# Mutating a minibinder against a tetratricopeptide repeat protein

The target is a tetratricopeptide repeat protein from Flavobacteriaceae.

Target sequence: MNSCKDNKKASINDEQNKSIPGDYYENENAEELNEKGIEFSKNGDFDKGKEVFLKSLELDPNNPTTLSNLGLNRYLDYDYDNAIKYYQKSYEVSDSTYHIAGINLGLTYFYNKEFDKGVVITNYVIENSDDKDILSTAYVHRALNYLGKNNCEKAQTDLNYIVENFQGIGNTEYHIKDLTEKIKNCVQQRI

Starting binder: MSFLLITLSPQFAAAFLEMFREKEPWGDYESGEEALEAFERGEISAEELDALVRAQLARNRERRR

The predicted pose of the binder on its target:
Amino acid sequence: MNSCKDNKKASINDEQNKSIPGDYYENENAEELNEKGIEFSKNGDFDKGKEVFLKSLELDPNNPTTLSNLGLNRYLDYDYDNAIKYYQKSYEVSDSTYHIAGINLGLTYFYNKEFDKGVVITNYVIENSDDKDILSTAYVHRALNYLGKNNCEKAQTDLNYIVENFQGIGNTEYHIKDLTEKIKNCVQQRI
Amino acid sequence: MSFLLITLSPQFAAAFLEMFREKEPWGDYESGEEALEAFERGEISAEELDALVRAQLARNRERRR
């Protein structure tokens, strides 16, 4: 006897039913709390978003998406030290497969002036992702970290790869222009 | 910090897209979507777009007080 038990789908799409203030949903599951954290963050209430993300993580401590969203919440509030911490945890709990956290970690290392660490993590993403949107972003972020180290030549190598492989993806045309200018300045300052 | 360099999760991206599509002024634009299109056409800089995003986040917070 084959049993197809547990095929219960609760496909609920009721965004119209939300009301608003943080702790009113005390019995909410971790997913609902994560969604509220996003909403507070989109509304510029980063402290309340952080609080609600942390409550979500009390219920689901190893959720890489929620950890990465909390990382973004901290990044948007210029708290790069904590953004790094939560992106690192996100990557760790996913066994380094949640590559959104990896590329954002590389970017946040750049803004926090930890350029060697930025290169290391973007190297890993480049070696372990086959997603072209992830790859193109990782190459841009690695080039930035190389520029932070004054390694104009490796930044140029990354730019060349972006030009050859990622045109037409996301904001790549803007990033090519921006990196070209930054590398030119890098070279001029060394001479 | 740059909004053009950071990658949003799908859920976060949907929330920001909703904000960009609302018909309310972002500076001289009728919406954030129009400001983004102006950036894509080269009419405003990345720094100008970032400033408009920041201003909208501040307005959103003010309305919720």

Nothing here is measured; every structure and every effect on binding is a computed prediction.

## Round 1: L4Q

L4Q likely makes the binder looser than the starting design, which stays as the baseline. In the binder's N-terminal loop, L4 lies against target Y174, whereas glutamine only grazes target H175. The binder shifts, gaining some contacts but losing those of M1, S2 and L5 with target Y75, Y111 and L144, respectively. A polar residue here may unsettle the surrounding loop.

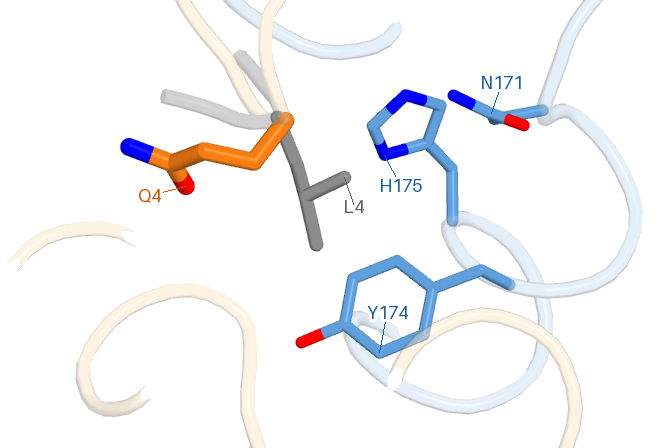
L4Q near target N171, Y174 and H175, with the old side chain gray, the new one orange and target residues blue. Each close-up shows one of several predicted models, with close polar atoms joined by dashes; the text follows the consensus of the predictions, so the two can differ.

## Round 2: T7R, Q11E, L17A

Together, T7R, Q11E and L17A boost predicted affinity, and this variant becomes the baseline. In the loop, R7 keeps threonine's contacts with target I100 and I103 and its backbone hydrogen bond to target N104. In helix 1, E11 loses glutamine's hydrogen bond to target N34 and only skims target I38. Position 17 has no lasting target contact either way. These contacts don't explain the gain, and no single mutation can take the credit.

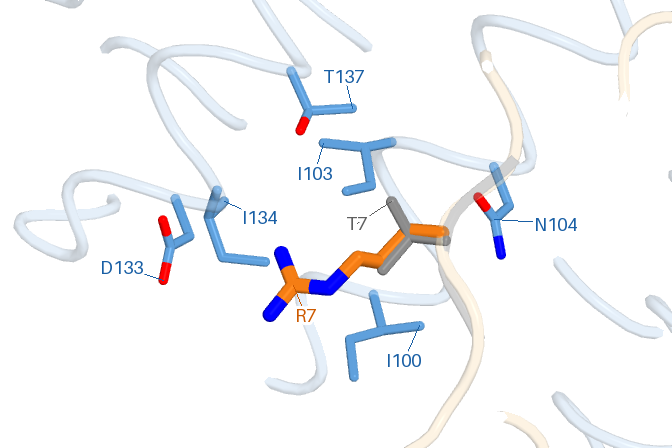
T7R beside target I100, I103, N104 and D133.

## Round 3: L8N, M19V, L57E

With L8N, M19V and L57E, the binder is predicted to hold the target far less firmly, so all three are dropped. In the baseline, loop residue L8 rests on target L72, while M19 in helix 1 and L57 in helix 3 meet target K42. The variant cannot be placed reliably. Lost hydrophobic contact is a plausible cause, though the mutations can't be separated.

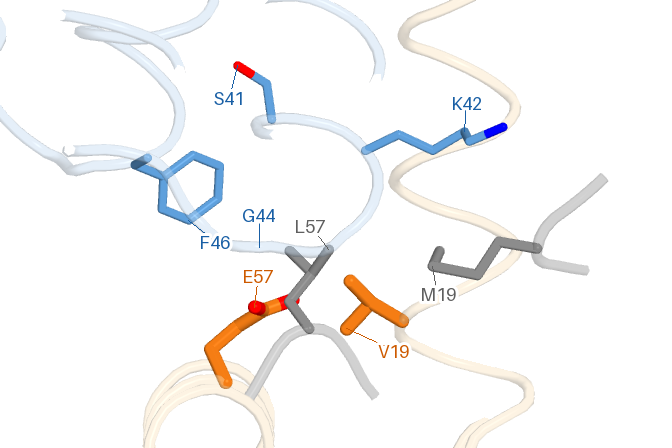
L57E and M19V around target S41, K42, G44 and F46.

## Round 4: E11I

The E11I substitution reduces predicted affinity. Isoleucine settles against target I38, which glutamate hardly reaches, so the contacts don't account for the loss. An added hydrophobic contact need not improve a design, and E11 stays.

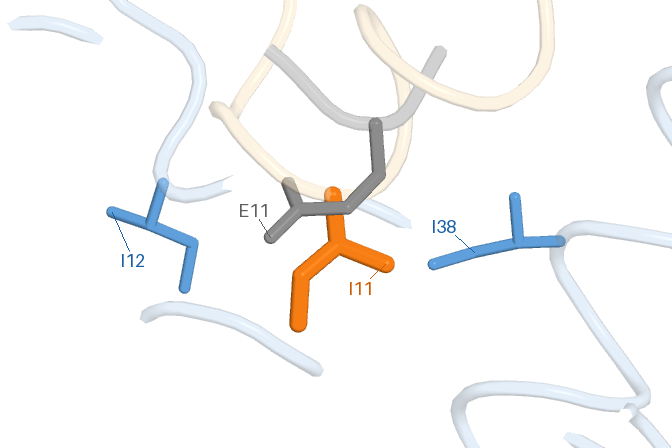
E11I with target I12 and I38.

## Round 5: F16N

Of the baseline and the F16N variant, the better predicted binder is the baseline, by a wide margin. F16, in helix 1, leans on target K42; with asparagine, no dependable binding arrangement emerges. Because this is a lone mutation, the loss traces to position 16. A small amide presumably cannot replace the ring's broad nonpolar surface.

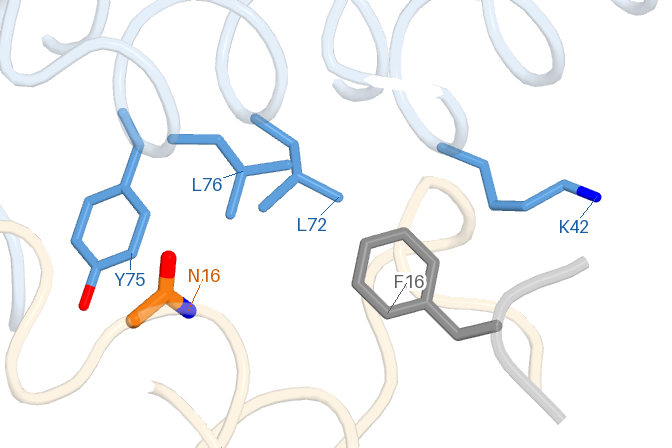
F16N overlaid on the baseline complex, near target K42, L72, Y75 and L76.

## Round 6: R64M

R64M likely leaves the binder neither tighter nor looser. Near the end of helix 3, methionine preserves arginine's contact with target N43 and adds one with target F40. Neither the charge nor the extra contact seems to matter much, and the baseline keeps R64.

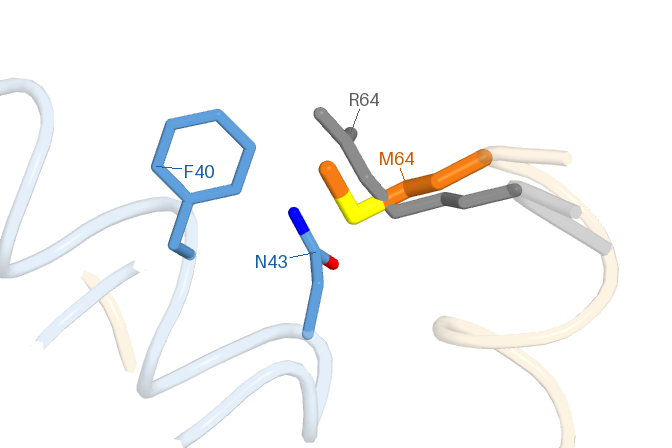
R64M next to target F40 and N43.

## Round 7: E11M, R54M, N60H

The E11M, R54M and N60H mutations leave predicted affinity about where it was, and are not carried forward. M11 only brushes target N34, E35 and I38. In helix 3, M54 gives up arginine's hydrogen bonds to target Y78 and the L76 backbone. H60 stays against target N43 but loses the bond to the target's K42 backbone. These hydrogen bonds look dispensable, although opposing effects could be cancelling.

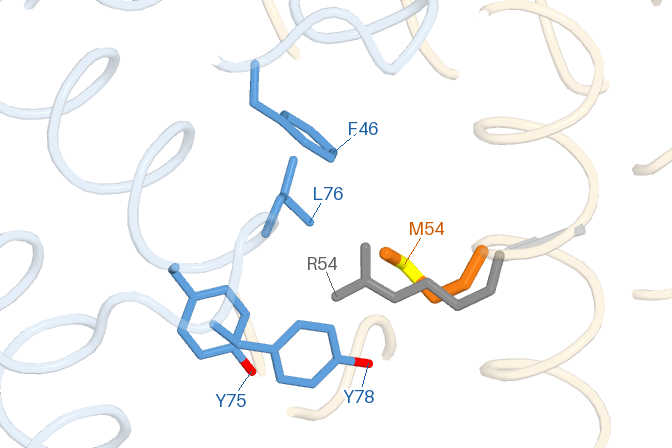
R54M among target F46, Y75, L76 and Y78.

## Round 8: R54I

With R54I, the binder is expected to hold the target about as firmly as before. Isoleucine makes none of arginine's hydrogen bonds and scarcely reaches target Y78. This isolates position 54 and suggests that its polar contacts bring little net benefit, perhaps because water satisfies those groups nearly as well. The baseline is unchanged.

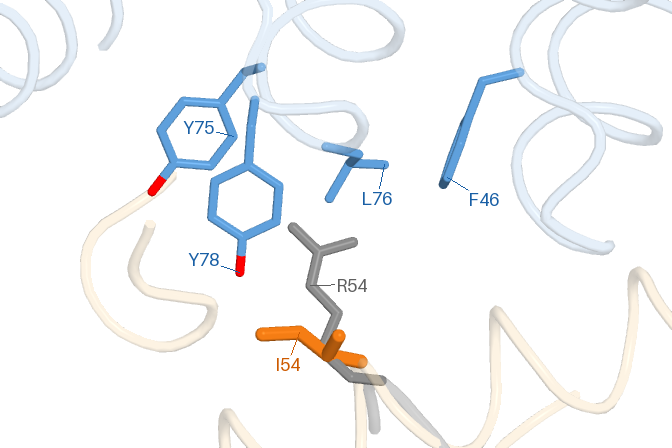
R54I among target F46, Y75, L76 and Y78.

## Round 9: L8P, E11D, F16H

Combining L8P, E11D and F16H sharply reduces predicted affinity, and the baseline stands. There, L8 contacts target L72, F16 contacts target K42 and E11 grazes target I38; the variant has no trustworthy placement. Proline could distort the loop, and a more polar residue at 16 echoes F16N, but neither explanation is tested alone.

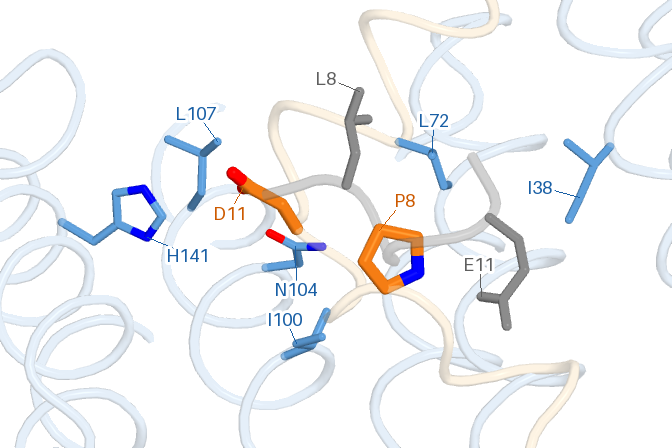
E11D and L8P overlaid on the baseline complex, with target I38, L72, I100 and N104.

## Round 10: N60Q

Between the baseline and the N60Q variant, neither is predicted to bind better. Despite its extra methylene, glutamine makes the same hydrogen bond to the target's K42 backbone and the same contact with target N43. The baseline retains N60.

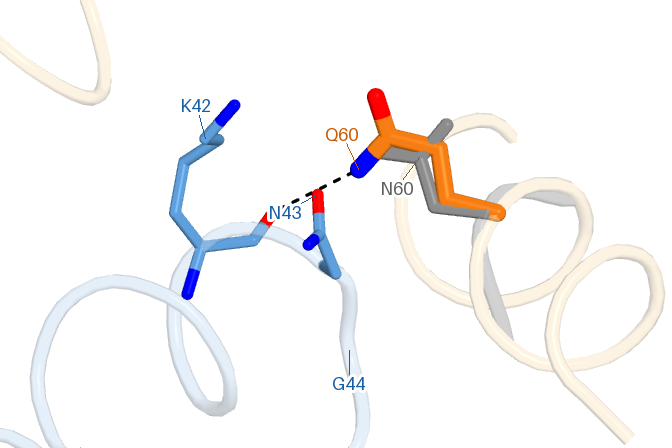
N60Q beside target K42, N43 and G44.

## Round 11: L4E

L4E likely loosens binding and is set aside. Glutamate still lies against target Y174, but binder M1 loses contact with target Y78, and binder S2 loses its backbone hydrogen bond to target Y75. As with glutamine, a polar side chain at position 4 seems to disturb the start of the loop.

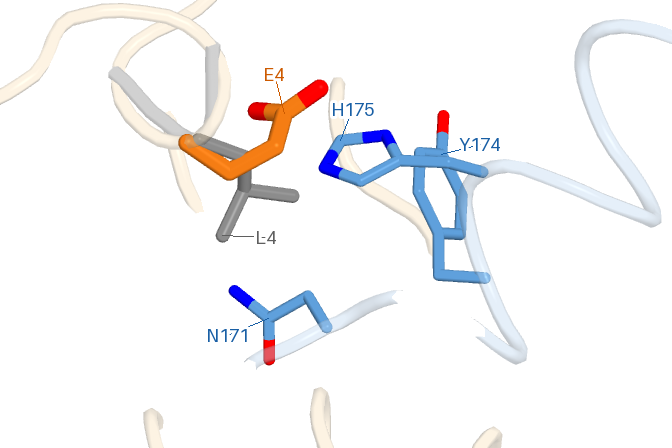
L4E near target N171, Y174 and H175.

## Round 12: L8Y

The L8Y mutation raises predicted affinity and joins the baseline. Tyrosine sits on target L72 as leucine does, and the contact changes come elsewhere. Binder F3 and F12 now reach target L76, and binder R7 hydrogen-bonds to the target's D133 backbone, while binder L4 eases away from target Y174. The larger ring may seat the loop and the start of helix 1 more favorably.

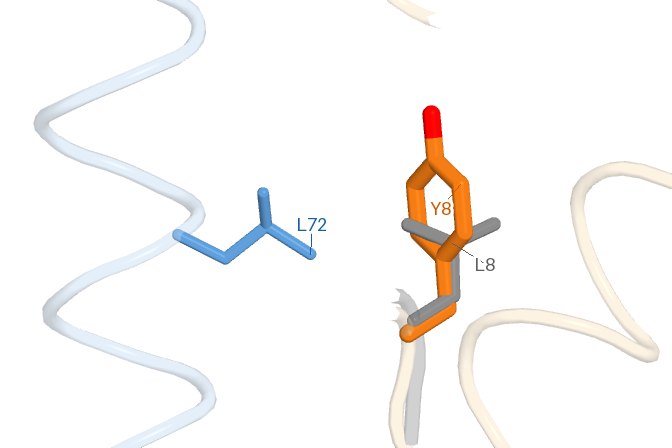
L8Y against target L72.

## Round 13: F39S

With F39S, the modelled binder holds the target less firmly, so F39 stays. From helix 2, phenylalanine presses against target Y174, which serine can only just reach. The loss probably reflects the missing contact between aromatic rings.

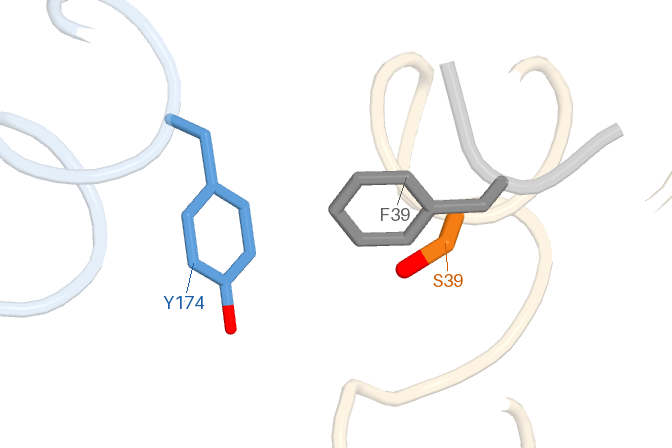
F39S beside target Y174.

## Round 14: S9H, F12H, L57E

The S9H, F12H and L57E substitutions greatly reduce predicted affinity and are discarded. In the baseline, S9 hydrogen-bonds to target N69, F12 nestles among target I38, S41, N69, L72 and L76, and L57 meets target K42 and G44. No convincing complex emerges for the variant. Histidine may suit the largely nonpolar pocket around F12 poorly, but S9H could contribute, as could L57E, which also features in round 3.

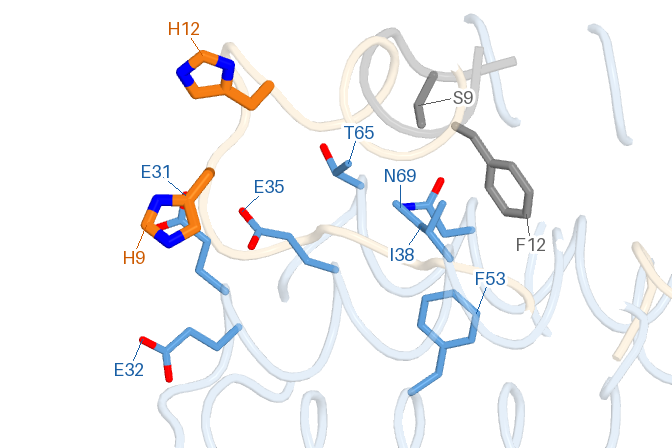
F12H and S9H overlaid on the baseline complex, near target E35, I38, F53, T65 and N69.

## Round 15: M1V, L5F, I6S

Of the baseline and the variant carrying M1V, L5F and I6S, the baseline is by far the better predicted binder and is kept. Its M1 lies among target Y75, L76, Y78 and Y80, its L5 against target L107, L144 and H175, and its I6 against target L72, Y75, N104 and L107.

In the variant the binder shifts. V1 and F5 find no stable partners, S6 hydrogen-bonds to target T137, and the backbone bonds of binder positions 2 and 5 disappear. The loop appears to have lost its hydrophobic anchoring, though each mutation's share is unknown.

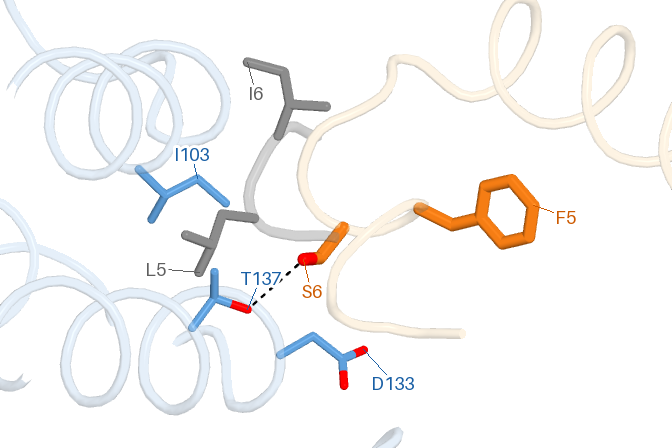
I6S and L5F near target I103, D133 and T137, with the baseline binder overlaid on the variant's position.

## Round 16: L4F, R7E, Y8F

L4F, R7E and Y8F together likely make a looser binder, and none is kept. F4 gains firmer contact with target N171 and Y174, and F8 remains on target L72. E7 keeps the backbone bond to target N104 but lacks arginine's bond to the target's D133 backbone. Binder L5 also loses target L144 and H175, and binder F12 loses target L76. Repulsion between E7 and the acidic target D133 is one possible contributor.

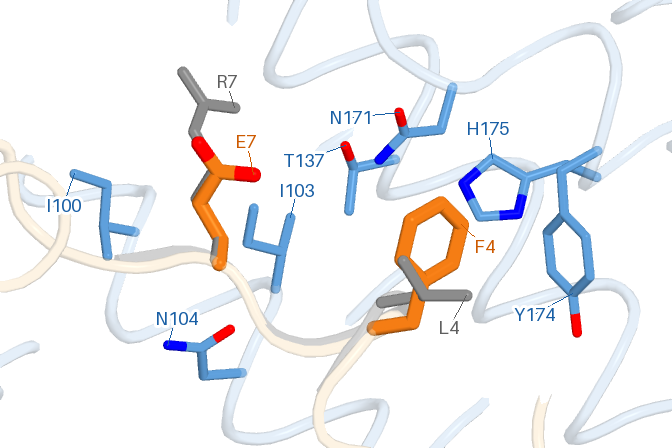
R7E and L4F with target I100, I103, N104, N171 and Y174.

## Round 17: M1I, L4Y, R61N

The M1I, L4Y and R61N mutations severely compromise predicted affinity, leaving the baseline in place. I1 retains methionine's contacts except target Y80, while Y4 engages target Y174 and H175. In helix 3, N61 keeps the backbone bond to target N43 but loses target D45, and binder L57 slips off target G44. Such modest changes don't readily explain so large a drop.

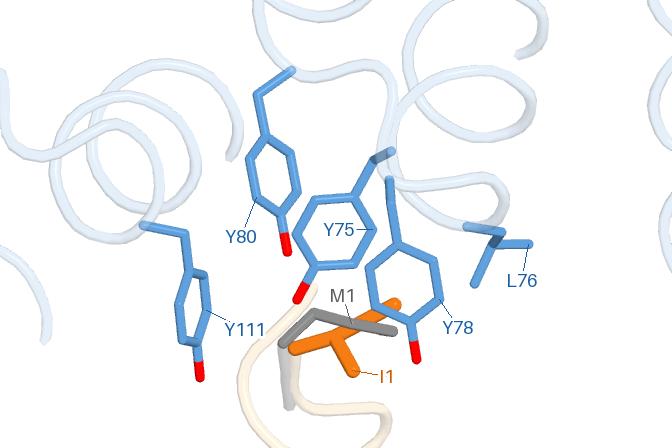
M1I among target Y75, L76, Y78, Y80 and Y111.

## The resulting design

The best design is that of round 12. It carries T7R, L8Y, Q11E and L17A, has a confidently modelled interface, and is predicted to bind far better than the start.

Final binder: MSFLLIRYSPEFAAAFAEMFREKEPWGDYESGEEALEAFERGEISAEELDALVRAQLARNRERRR

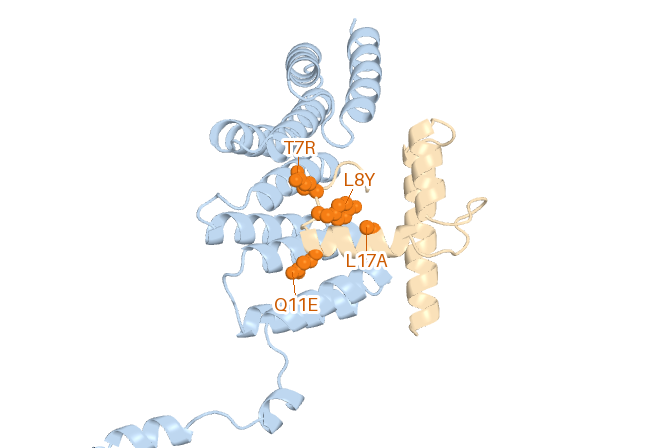
The whole final complex, with the target pale blue, the binder pale orange and side chains that differ from the start as orange spheres.

## What this target wants

The predictions favor an N-terminal loop with hydrophobic side chains and a hydrogen-bonded backbone. Binder M1 fits among the target's tyrosines, and L5 and I6 meet the surface around target L107. The backbone at binder positions 2, 5 and 7 bonds to target Y75, Y111, H141 and N104. Tyrosine is preferred to leucine at binder position 8, over target L72. R7, E11 and A17 are supported only as a group.

Beyond the loop, the predictions favor aromatic binder residues: F16 near target K42 and L76, F39 against target Y174 and, on less direct evidence, F12 in its pocket. Binder positions 54, 60 and 64 tolerate the replacements tried.

They argue against polar residues at binder position 4, isoleucine at 11, and small polar side chains at 16 or 39. Replacing M1, L5 or I6, putting asparagine or proline at 8, or putting glutamate at 7 or 57 also looks risky, though these changes appear only in combinations.